Designing a minibinder for a Thermoplasma histidine phosphatase family protein

How does a small helical protein hold a surface where greasy side chains, charges and exposed backbone lie side by side? Covering nonpolar groups usually pays, but polar groups that lose their water need new partners. That is the problem at this largely loop-built site on a histidine phosphatase family protein from Thermoplasma.

Target sequence: MRHAKTVMNIEGRWQGINDSDIPEESLRHFEERIRFLAGKNIKAIYSSCLVRSIKSATVAASILGIDHIETVRGFNERDLGLMEGKTNDEIREKFGITDIYIASRAIESIPMVEPWPKFVGRVMATLQAFSGRDGSLVITHGGVMRAIYNTLTGSNERRVIFDNGYILKLEFSGSWRISEIIGQ

Starting binder: SKKIKKKIDKLIKKLLAKLNKKKVKKILRKMRAGKVTLEEMLDYLKRRLKYVENVNKVAGPLTDADEDDDD

Computed backbone of the complex, before any changes:
């Protein structure tokens, strides 16, 4: 599940490992999404180590009556280096890059951007450790959900989007598969 | 610009206290290769320090095994 919408999400600014505040209205919308899960037998909540994800997971834990959140570094968003805090227009102007997308290889010319294959590698290795953790809710990021989607489908279909509060439902039976994408 | 260099040096010292030396050297090597400005370096190091501090708070200190080596 993608964390609640932040100030930088609202402003159309890239975050990566940088954080911004979650407005109260964004938290209320996120809470509504979590209440949909109340009857789904969620047993454990996991989060990336990023503040926006931990705050969202804390709200989810309160609503679902789960006492503990485990942080999982492997589910951190792609490090976006000097791209962080910028709009697409600012990135085009400063770096001369037109293919600005979370799964793009073109943005790797921007200093300190995590290479896409490395990011996918850590996300998928982390996911593999979850094959025996039925009833897990993972609060994470759009890039992580994109890495999982692209790897499991063999596709880079950009029309499939992962907005804030979206859920990627996964099932394991010898291998991972996507059973559902739950939007607004 | 001497003020910015002093701030950068202070942030590097703080990062060395929280990360292994190999990781800090890798960050600095990549930034020099990218030919970033001092202002860009200062901004990134501030954000990186904040990230490391937050991760240490919630997940415990990073170890050599937890850090990527991007050679």
């Amino acid at each position: 599940m993608r964390h609640a919408k932040t100030v930088m999400n609202i402003e159309g600014r890239w975050q990566g490992i940088n954080d911004s505040d979650i407005p109260e209205e964004s938290l209320r919308h996120f809470e509504e999404r979590i209440r949909f899960l109340a009857g789904k037998n969620i047993k454990a909540i996991y989060s990336s180590c990023l503040v926006r994800s931990i705050k969202s997971a804390t709200v989810a834990a309160s609503i679902l009556g789960i006492d503990h959140i485990e942080t999982v570094r492997g589910f951190n968003e792609r490090d976006l280096g000097l791209m962080e805090g910028k709009t697409n227009d600012e990135i085009r102007e400063k770096f001369g890059i037109t293919d600005i997308y979370i799964a793009s290889r073109a943005i790797e010319s921007i200093p300190m951007v995590e290479p896409w294959p490395k990011f996918v590698g850590r996300v998928m290795a982390t996911l593999q450790a979850f094959s025996g953790r039925d009833g897990s809710l993972v609060i994470t990021h759009g890039g992580v959900m994109r890495a999982i989607y692209n790897t499991l489908t063999g596709s880079n279909e950009r029309r499939v989007i992962f907005d804030n509060g979206y859920i990627l439902k996964l099932e394991f039976s010898g291998s991972w598969r996507i059973s559902e994408i739950i939007g607004q | 610009s001497k003020k910015i260099k002093k701030k950068i040096d202070k942030l590097i010292k703080k990062l060395l206290a929280k990360l292994n030396k190999k990781k800090v050297k890798k960050i600095l090597r990549k930034m020099r290769a990218g030919k970033v400005t001092l202002e860009e370096m200062l901004d990134y190091l501030k954000r990186r320090l904040k990230y490391v501090e937050n991760v240490n708070k919630v997940a415990g200190p990073l170890t050599d095994a937890d850090e990527d080596d991007d050679d």

Every structure and binding effect described here is computed rather than measured. Each step makes one or more swaps in the running best, initially the starting binder.

1. Q: How would you characterise the impact of Asp68Trp on the bound state?
A: It is predicted to be essentially unaltered. Loop residue Asp68 sits near the like charge of target Glu114, whereas tryptophan lies against target Val113, Glu114 and Pro115. The trade looks attractive, and the contacts do not explain why it gains nothing. Asp68 stays.

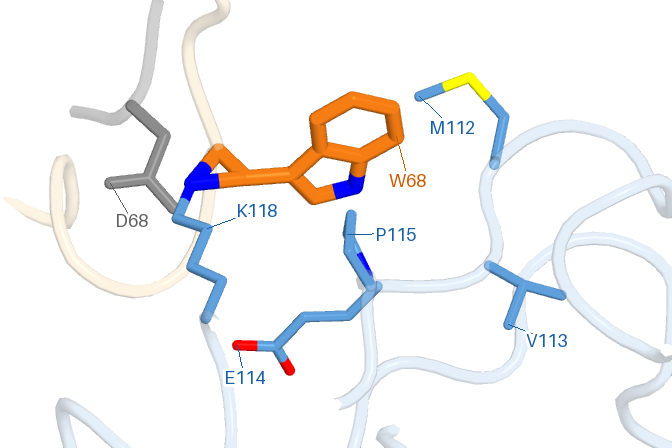
Asp68Trp, with the old side chain in gray overlaid on the new pose, the new one in orange, and target residues including Val113, Glu114 and Pro115 in blue. Each close-up shows one of several predicted models, with close polar atoms joined by dashes; the text counts only contacts that most of the models share.

2. Q: After Leu62Ile, does the binder attach better than before?
A: No, about as before, in the prediction. Leucine in this loop rests against target Arg73, which isoleucine only grazes. Binder Asp69 gains contact with target Lys118 while binder Asn54 leaves target Val51, perhaps evening things out. Leu62 stays.

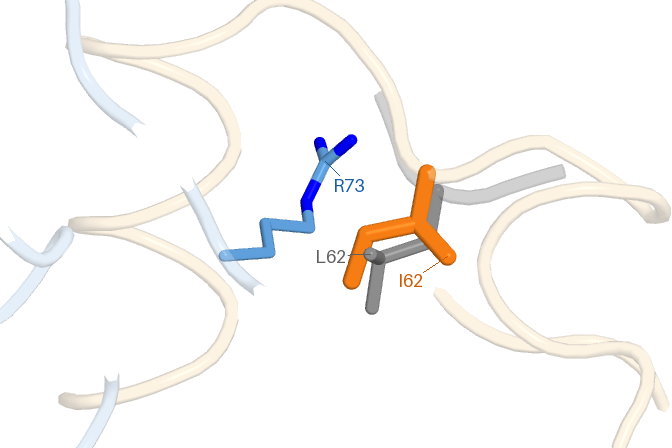
Leu62Ile beside target Arg73.

3. Q: Any binding penalty from Tyr44Ser + Arg47Val + Asp66Ala?
A: None is predicted, and no bonus either. In helix 3, Ser44 gives up tyrosine's packing against target Gly81, Leu82 and Met112. Val47 touches target Ile17 and Asn18, but loses arginine's hydrogen bond to the target Gly81 backbone and salt bridge to target Glu84. Loop residue Ala66 cannot pair with target Arg73. The pose shifts, however, and new contacts may compensate: binder Asn54 hydrogen-bonds to the target Cys49 backbone, and binder Leu62 meets target Val72. The swaps are dropped.

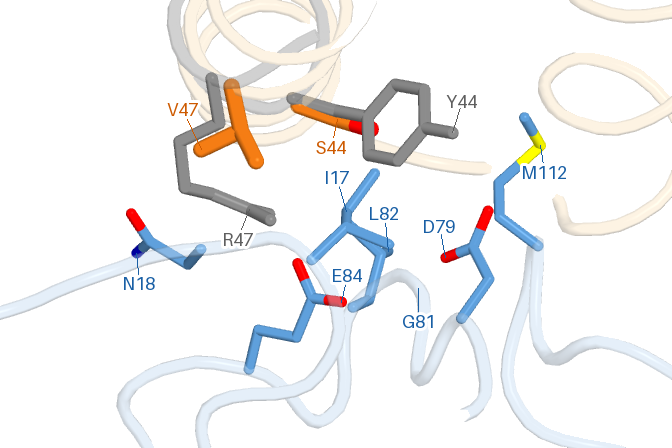
Arg47Val and Tyr44Ser among target Ile17, Asn18, Gly81, Leu82, Glu84 and Met112.

4. Q: What does Val36Ile + Ala59Asp + Asp70Glu do to the bound state?
A: Its computed stability is about the same. Loop residue Ile36 covers target Leu82 and Pro111 as valine does. In helix 3, Asp59 replaces alanine's glancing contacts with packing against target Cys49 and Arg73, a hydrogen bond to target Thr71, and a backbone hydrogen bond and salt bridge with target Arg73. Possibly offsetting this, tail residue Glu70 loses a faint touch on target Lys118, and binder Arg48 and Asn54 lose packing against target Ile17 and Val51. The running best stands.

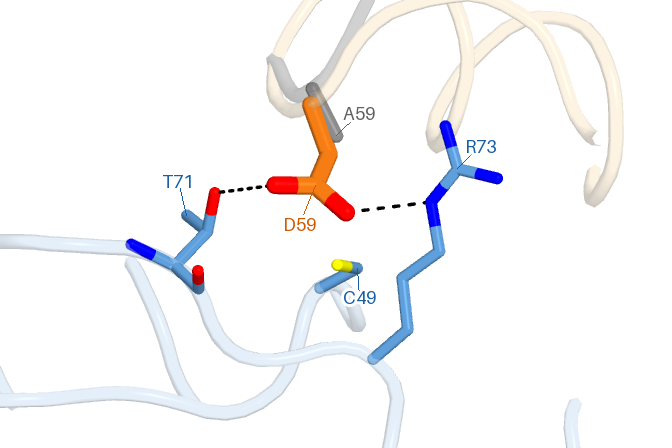
Ala59Asp with target Cys49, Thr71 and Arg73.

5. Q: Could you say whether Asp9Asn makes the binder attach better?
A: No, modelled attachment is much as before. Neither side chain at this helix 1 position steadily touches the target, so the charge probably matters little. Asp9 stays.

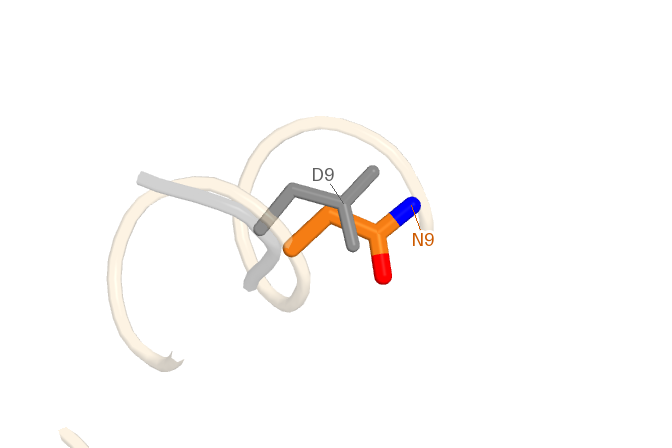
Asp9Asn, with no target residue near enough to draw.

6. Q: Any binding penalty from Glu40Asp?
A: The model shows neither penalty nor bonus. The shorter acid in helix 3 still lies against target Leu82 and forms the salt bridge to target Lys94, so length seems unimportant here. Glu40 stays.

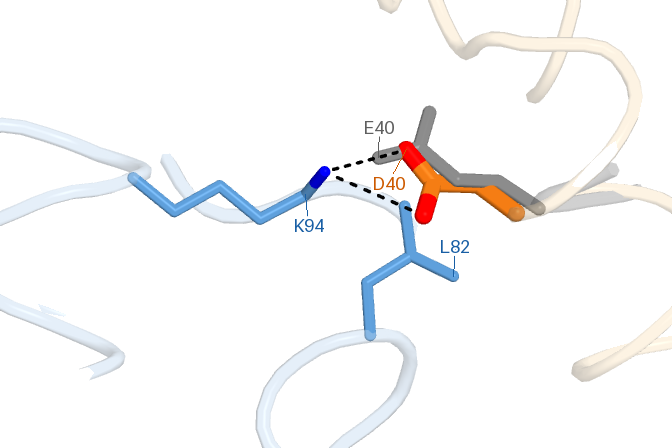
Glu40Asp with target Leu82 and Lys94.

7. Q: How does Glu40Leu + Tyr44Asp + Val55Gln affect the bound state?
A: It is predicted to be destabilised. All lie in helix 3, where Glu40 pairs with target Lys94, Tyr44 covers target Gly81, Leu82 and Met112, and Val55 skims target Cys49 and Arg73. The variant cannot be placed reliably, so its contacts are unknown. An acid facing a nonpolar patch could be costly, but no single swap can be blamed. All are dropped.

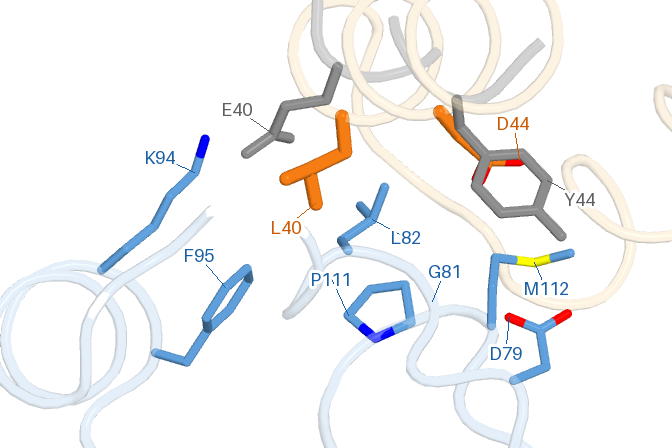
Tyr44Asp and Glu40Leu, with target residues including Asp79, Leu82, Lys94 and Met112.

8. Q: After Ile27Glu + Glu40Pro + Asp70Pro, does the binder attach better?
A: No, it is expected to attach far less well. In the running best, Ile27 in helix 2 leans on target Met112, Glu40 engages target Leu82 and Lys94, and Asp70 grazes target Lys118. No trustworthy arrangement emerges for the variant. Charging a greasy contact and putting proline into helix 3 are both plausible causes. None is kept.

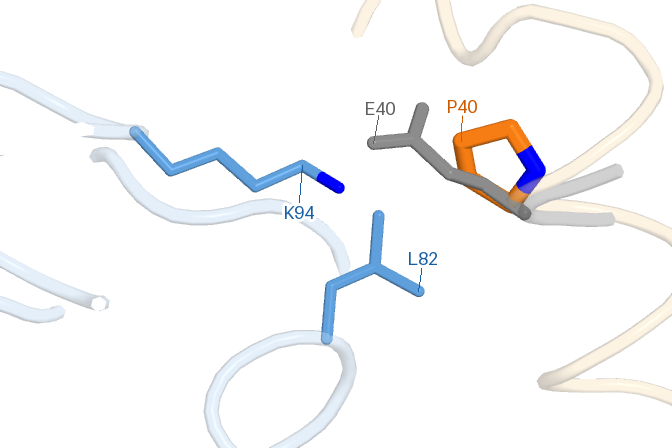
Glu40Pro with target Leu82 and Lys94.

9. Q: Any binding penalty from Asp66Glu?
A: None is computed, nor any bonus. Aspartate packs against target Arg73 and forms a salt bridge with it, while the longer glutamate hardly makes contact. That loop pairing therefore seems dispensable. The running best stands.

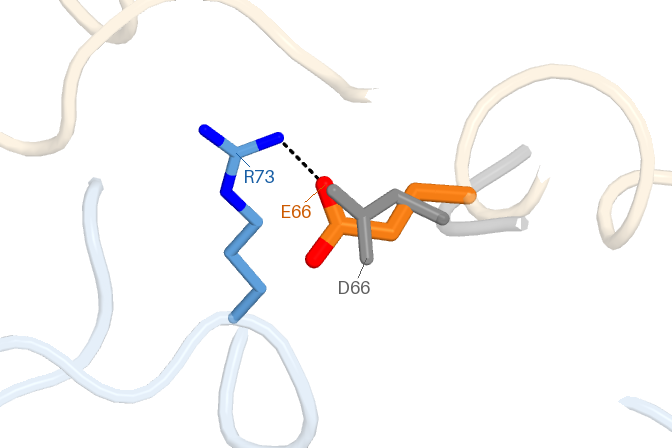
Asp66Glu beside target Arg73.

10. Q: How would you characterise the impact of Ala59Ile on the bound state?
A: The modelled complex is destabilised. Alanine lightly brushes target Cys49, Thr71 and Arg73, whereas isoleucine settles against Thr71 alone. A bulky, branched hydrocarbon may fit this partly polar spot poorly. The swap is dropped.

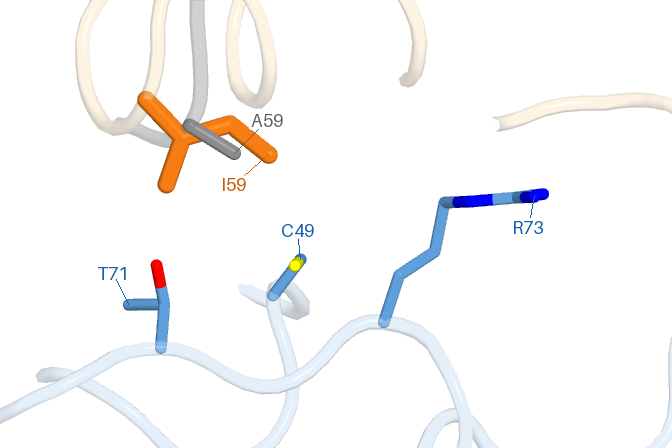
Ala59Ile with target Cys49, Thr71 and Arg73.

11. Q: Could you say whether Asn54Gln makes the binder attach better?
A: Yes, it is predicted to attach better. This helix 3 residue keeps its contact with target Val51 and adds a hydrogen bond to the target Cys49 backbone, probably because the amide now reaches farther. Binder Glu40 and Arg48 lose packing against target Leu82 and Ile17, respectively. Gln54 joins the running best.

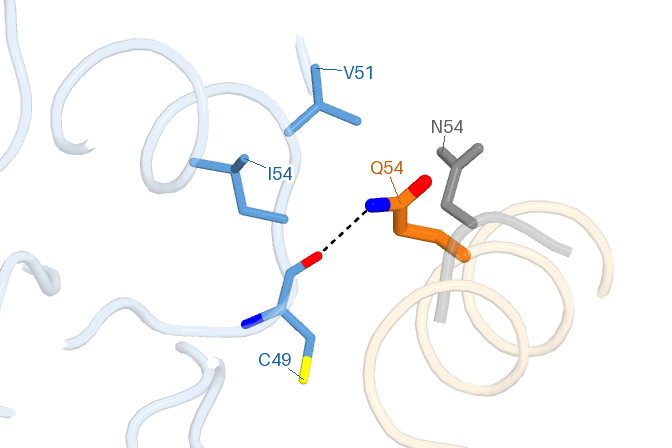
Asn54Gln with target Cys49, Val51 and Ile54.

12. Q: Any binding penalty from Leu19Gly?
A: None; it is a predicted bonus. Neither residue at this loop position steadily touches the target. Elsewhere, binder Glu40, Tyr44 and Val55 gain packing against target Leu82, Asp79 and Cys49, respectively. Glycine's backbone freedom may let the helices settle differently. Gly19 is carried forward.

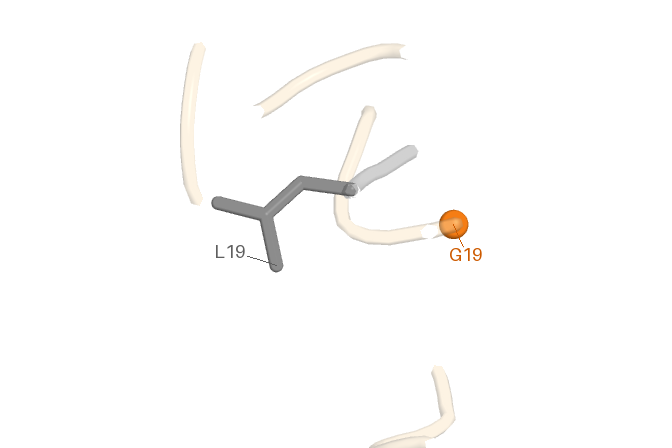
Leu19Gly, with no target residue near enough to draw.

13. Q: What does Met31Tyr + Ala59Ser + Asp66Ser do to the bound state?
A: It is stabilised in the prediction. Met31 in helix 2 has no steady target contact by now, nor does tyrosine. Ser59 and Ser66 each hydrogen-bond to target Arg73, replacing alanine's packing and backbone hydrogen bond and aspartate's salt bridge. Binder Lys26 replaces Lys30 against target Met112, binder Tyr44 trades target Asp79 for Leu82, and binder Asp70 forms a salt bridge with target Lys118. Small hydroxyl-bearing side chains may suit the arginine, but the credit cannot be divided. All three swaps are kept.

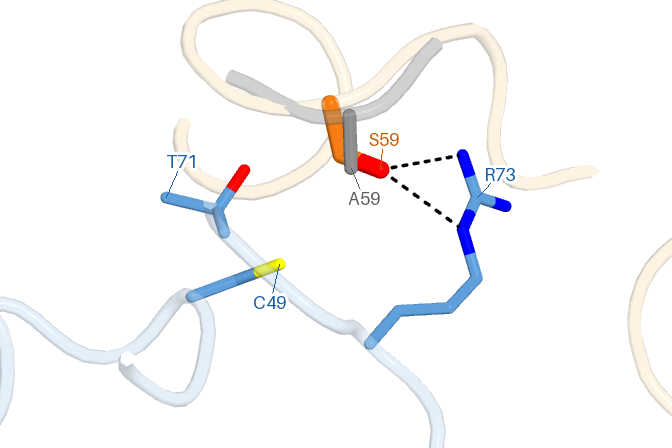
Ala59Ser with target Cys49, Thr71 and Arg73.

14. Q: After Lys30Met, does the binder attach better?
A: No, predicted attachment is about as before. Lysine in helix 2 only skims target Met112, while methionine rests on both target Pro111 and Met112. Extra nonpolar contact here apparently adds little. Lys30 stays.

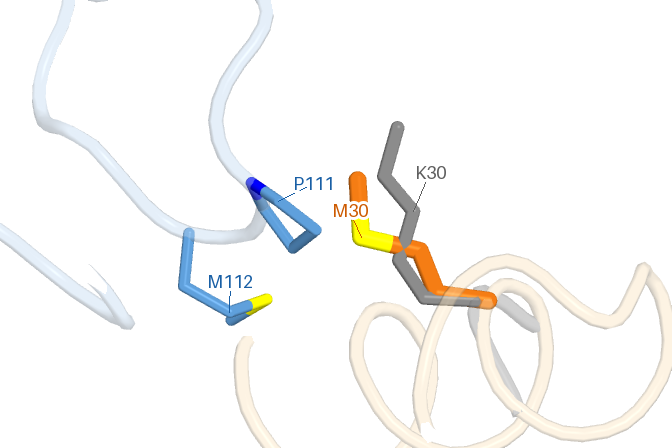
Lys30Met with target Pro111 and Met112.

15. Q: Any binding penalty from Glu40Met?
A: None is expected, and no bonus either. Methionine gives up the salt bridge to target Lys94 and lies against target Leu82, Lys94 and Phe95. Binder Tyr44 leaves target Gly81, and binder Asp70 loses its pairing with target Lys118. The new packing may balance these losses. Glu40 stays.

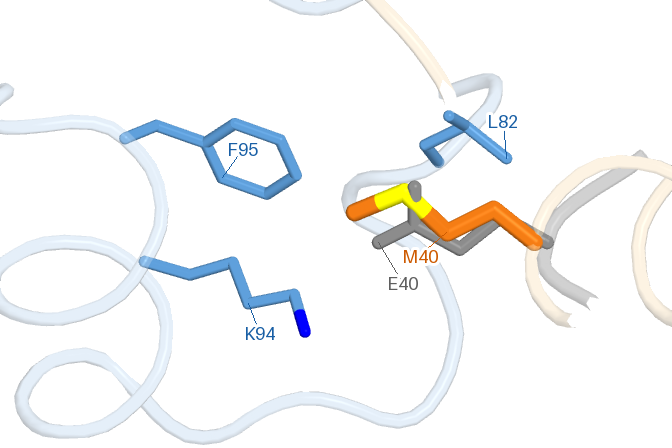
Glu40Met with target Leu82, Lys94 and Phe95.

The overall best carries Leu19Gly + Met31Tyr + Asn54Gln + Ala59Ser + Asp66Ser. It is predicted to bind far better than the starting binder, with a confidently modelled interface.

Final binder: SKKIKKKIDKLIKKLLAKGNKKKVKKILRKYRAGKVTLEEMLDYLKRRLKYVEQVNKVSGPLTDASEDDDD

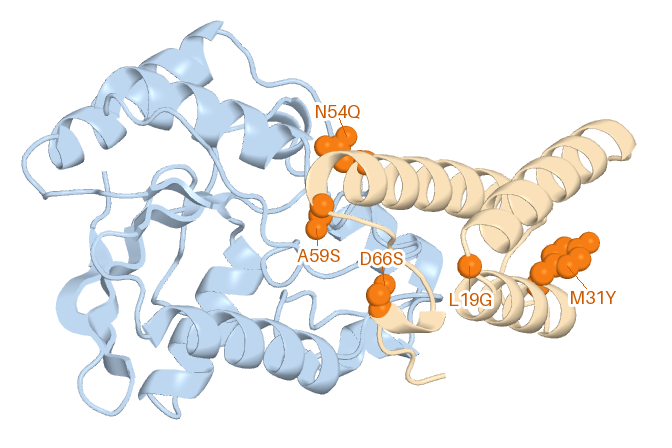
The final complex, with the target in pale blue, the binder in pale orange and side chains that differ from the start as orange spheres.

What does this target want? The predictions favour an interface carried by binder helix 3. Tyr44 covers target Gly81, Leu82 and Met112, and Arg47 pairs with target Glu84, although a shifted pose tolerates replacing both. Tyr51 meets target Ile17, Leu50 and Asn76, while the nonpolar Val55 and Val58 lie against target Cys49. Glutamine is favoured at binder position 54, where it reaches the target backbone, and position 40 accepts either acid or methionine.

Around this helix, the favoured design keeps nonpolar Ile27 and Val36 against the target's Leu82, Pro111 and Met112 patch, offers target Arg73 small polar side chains at binder positions 59 and 66, and has glycine at loop position 19. The predictions disfavour isoleucine at binder position 59. Less certainly, since these swaps come only in combinations, they discourage acids at binder positions 27 and 44 and proline within helix 3.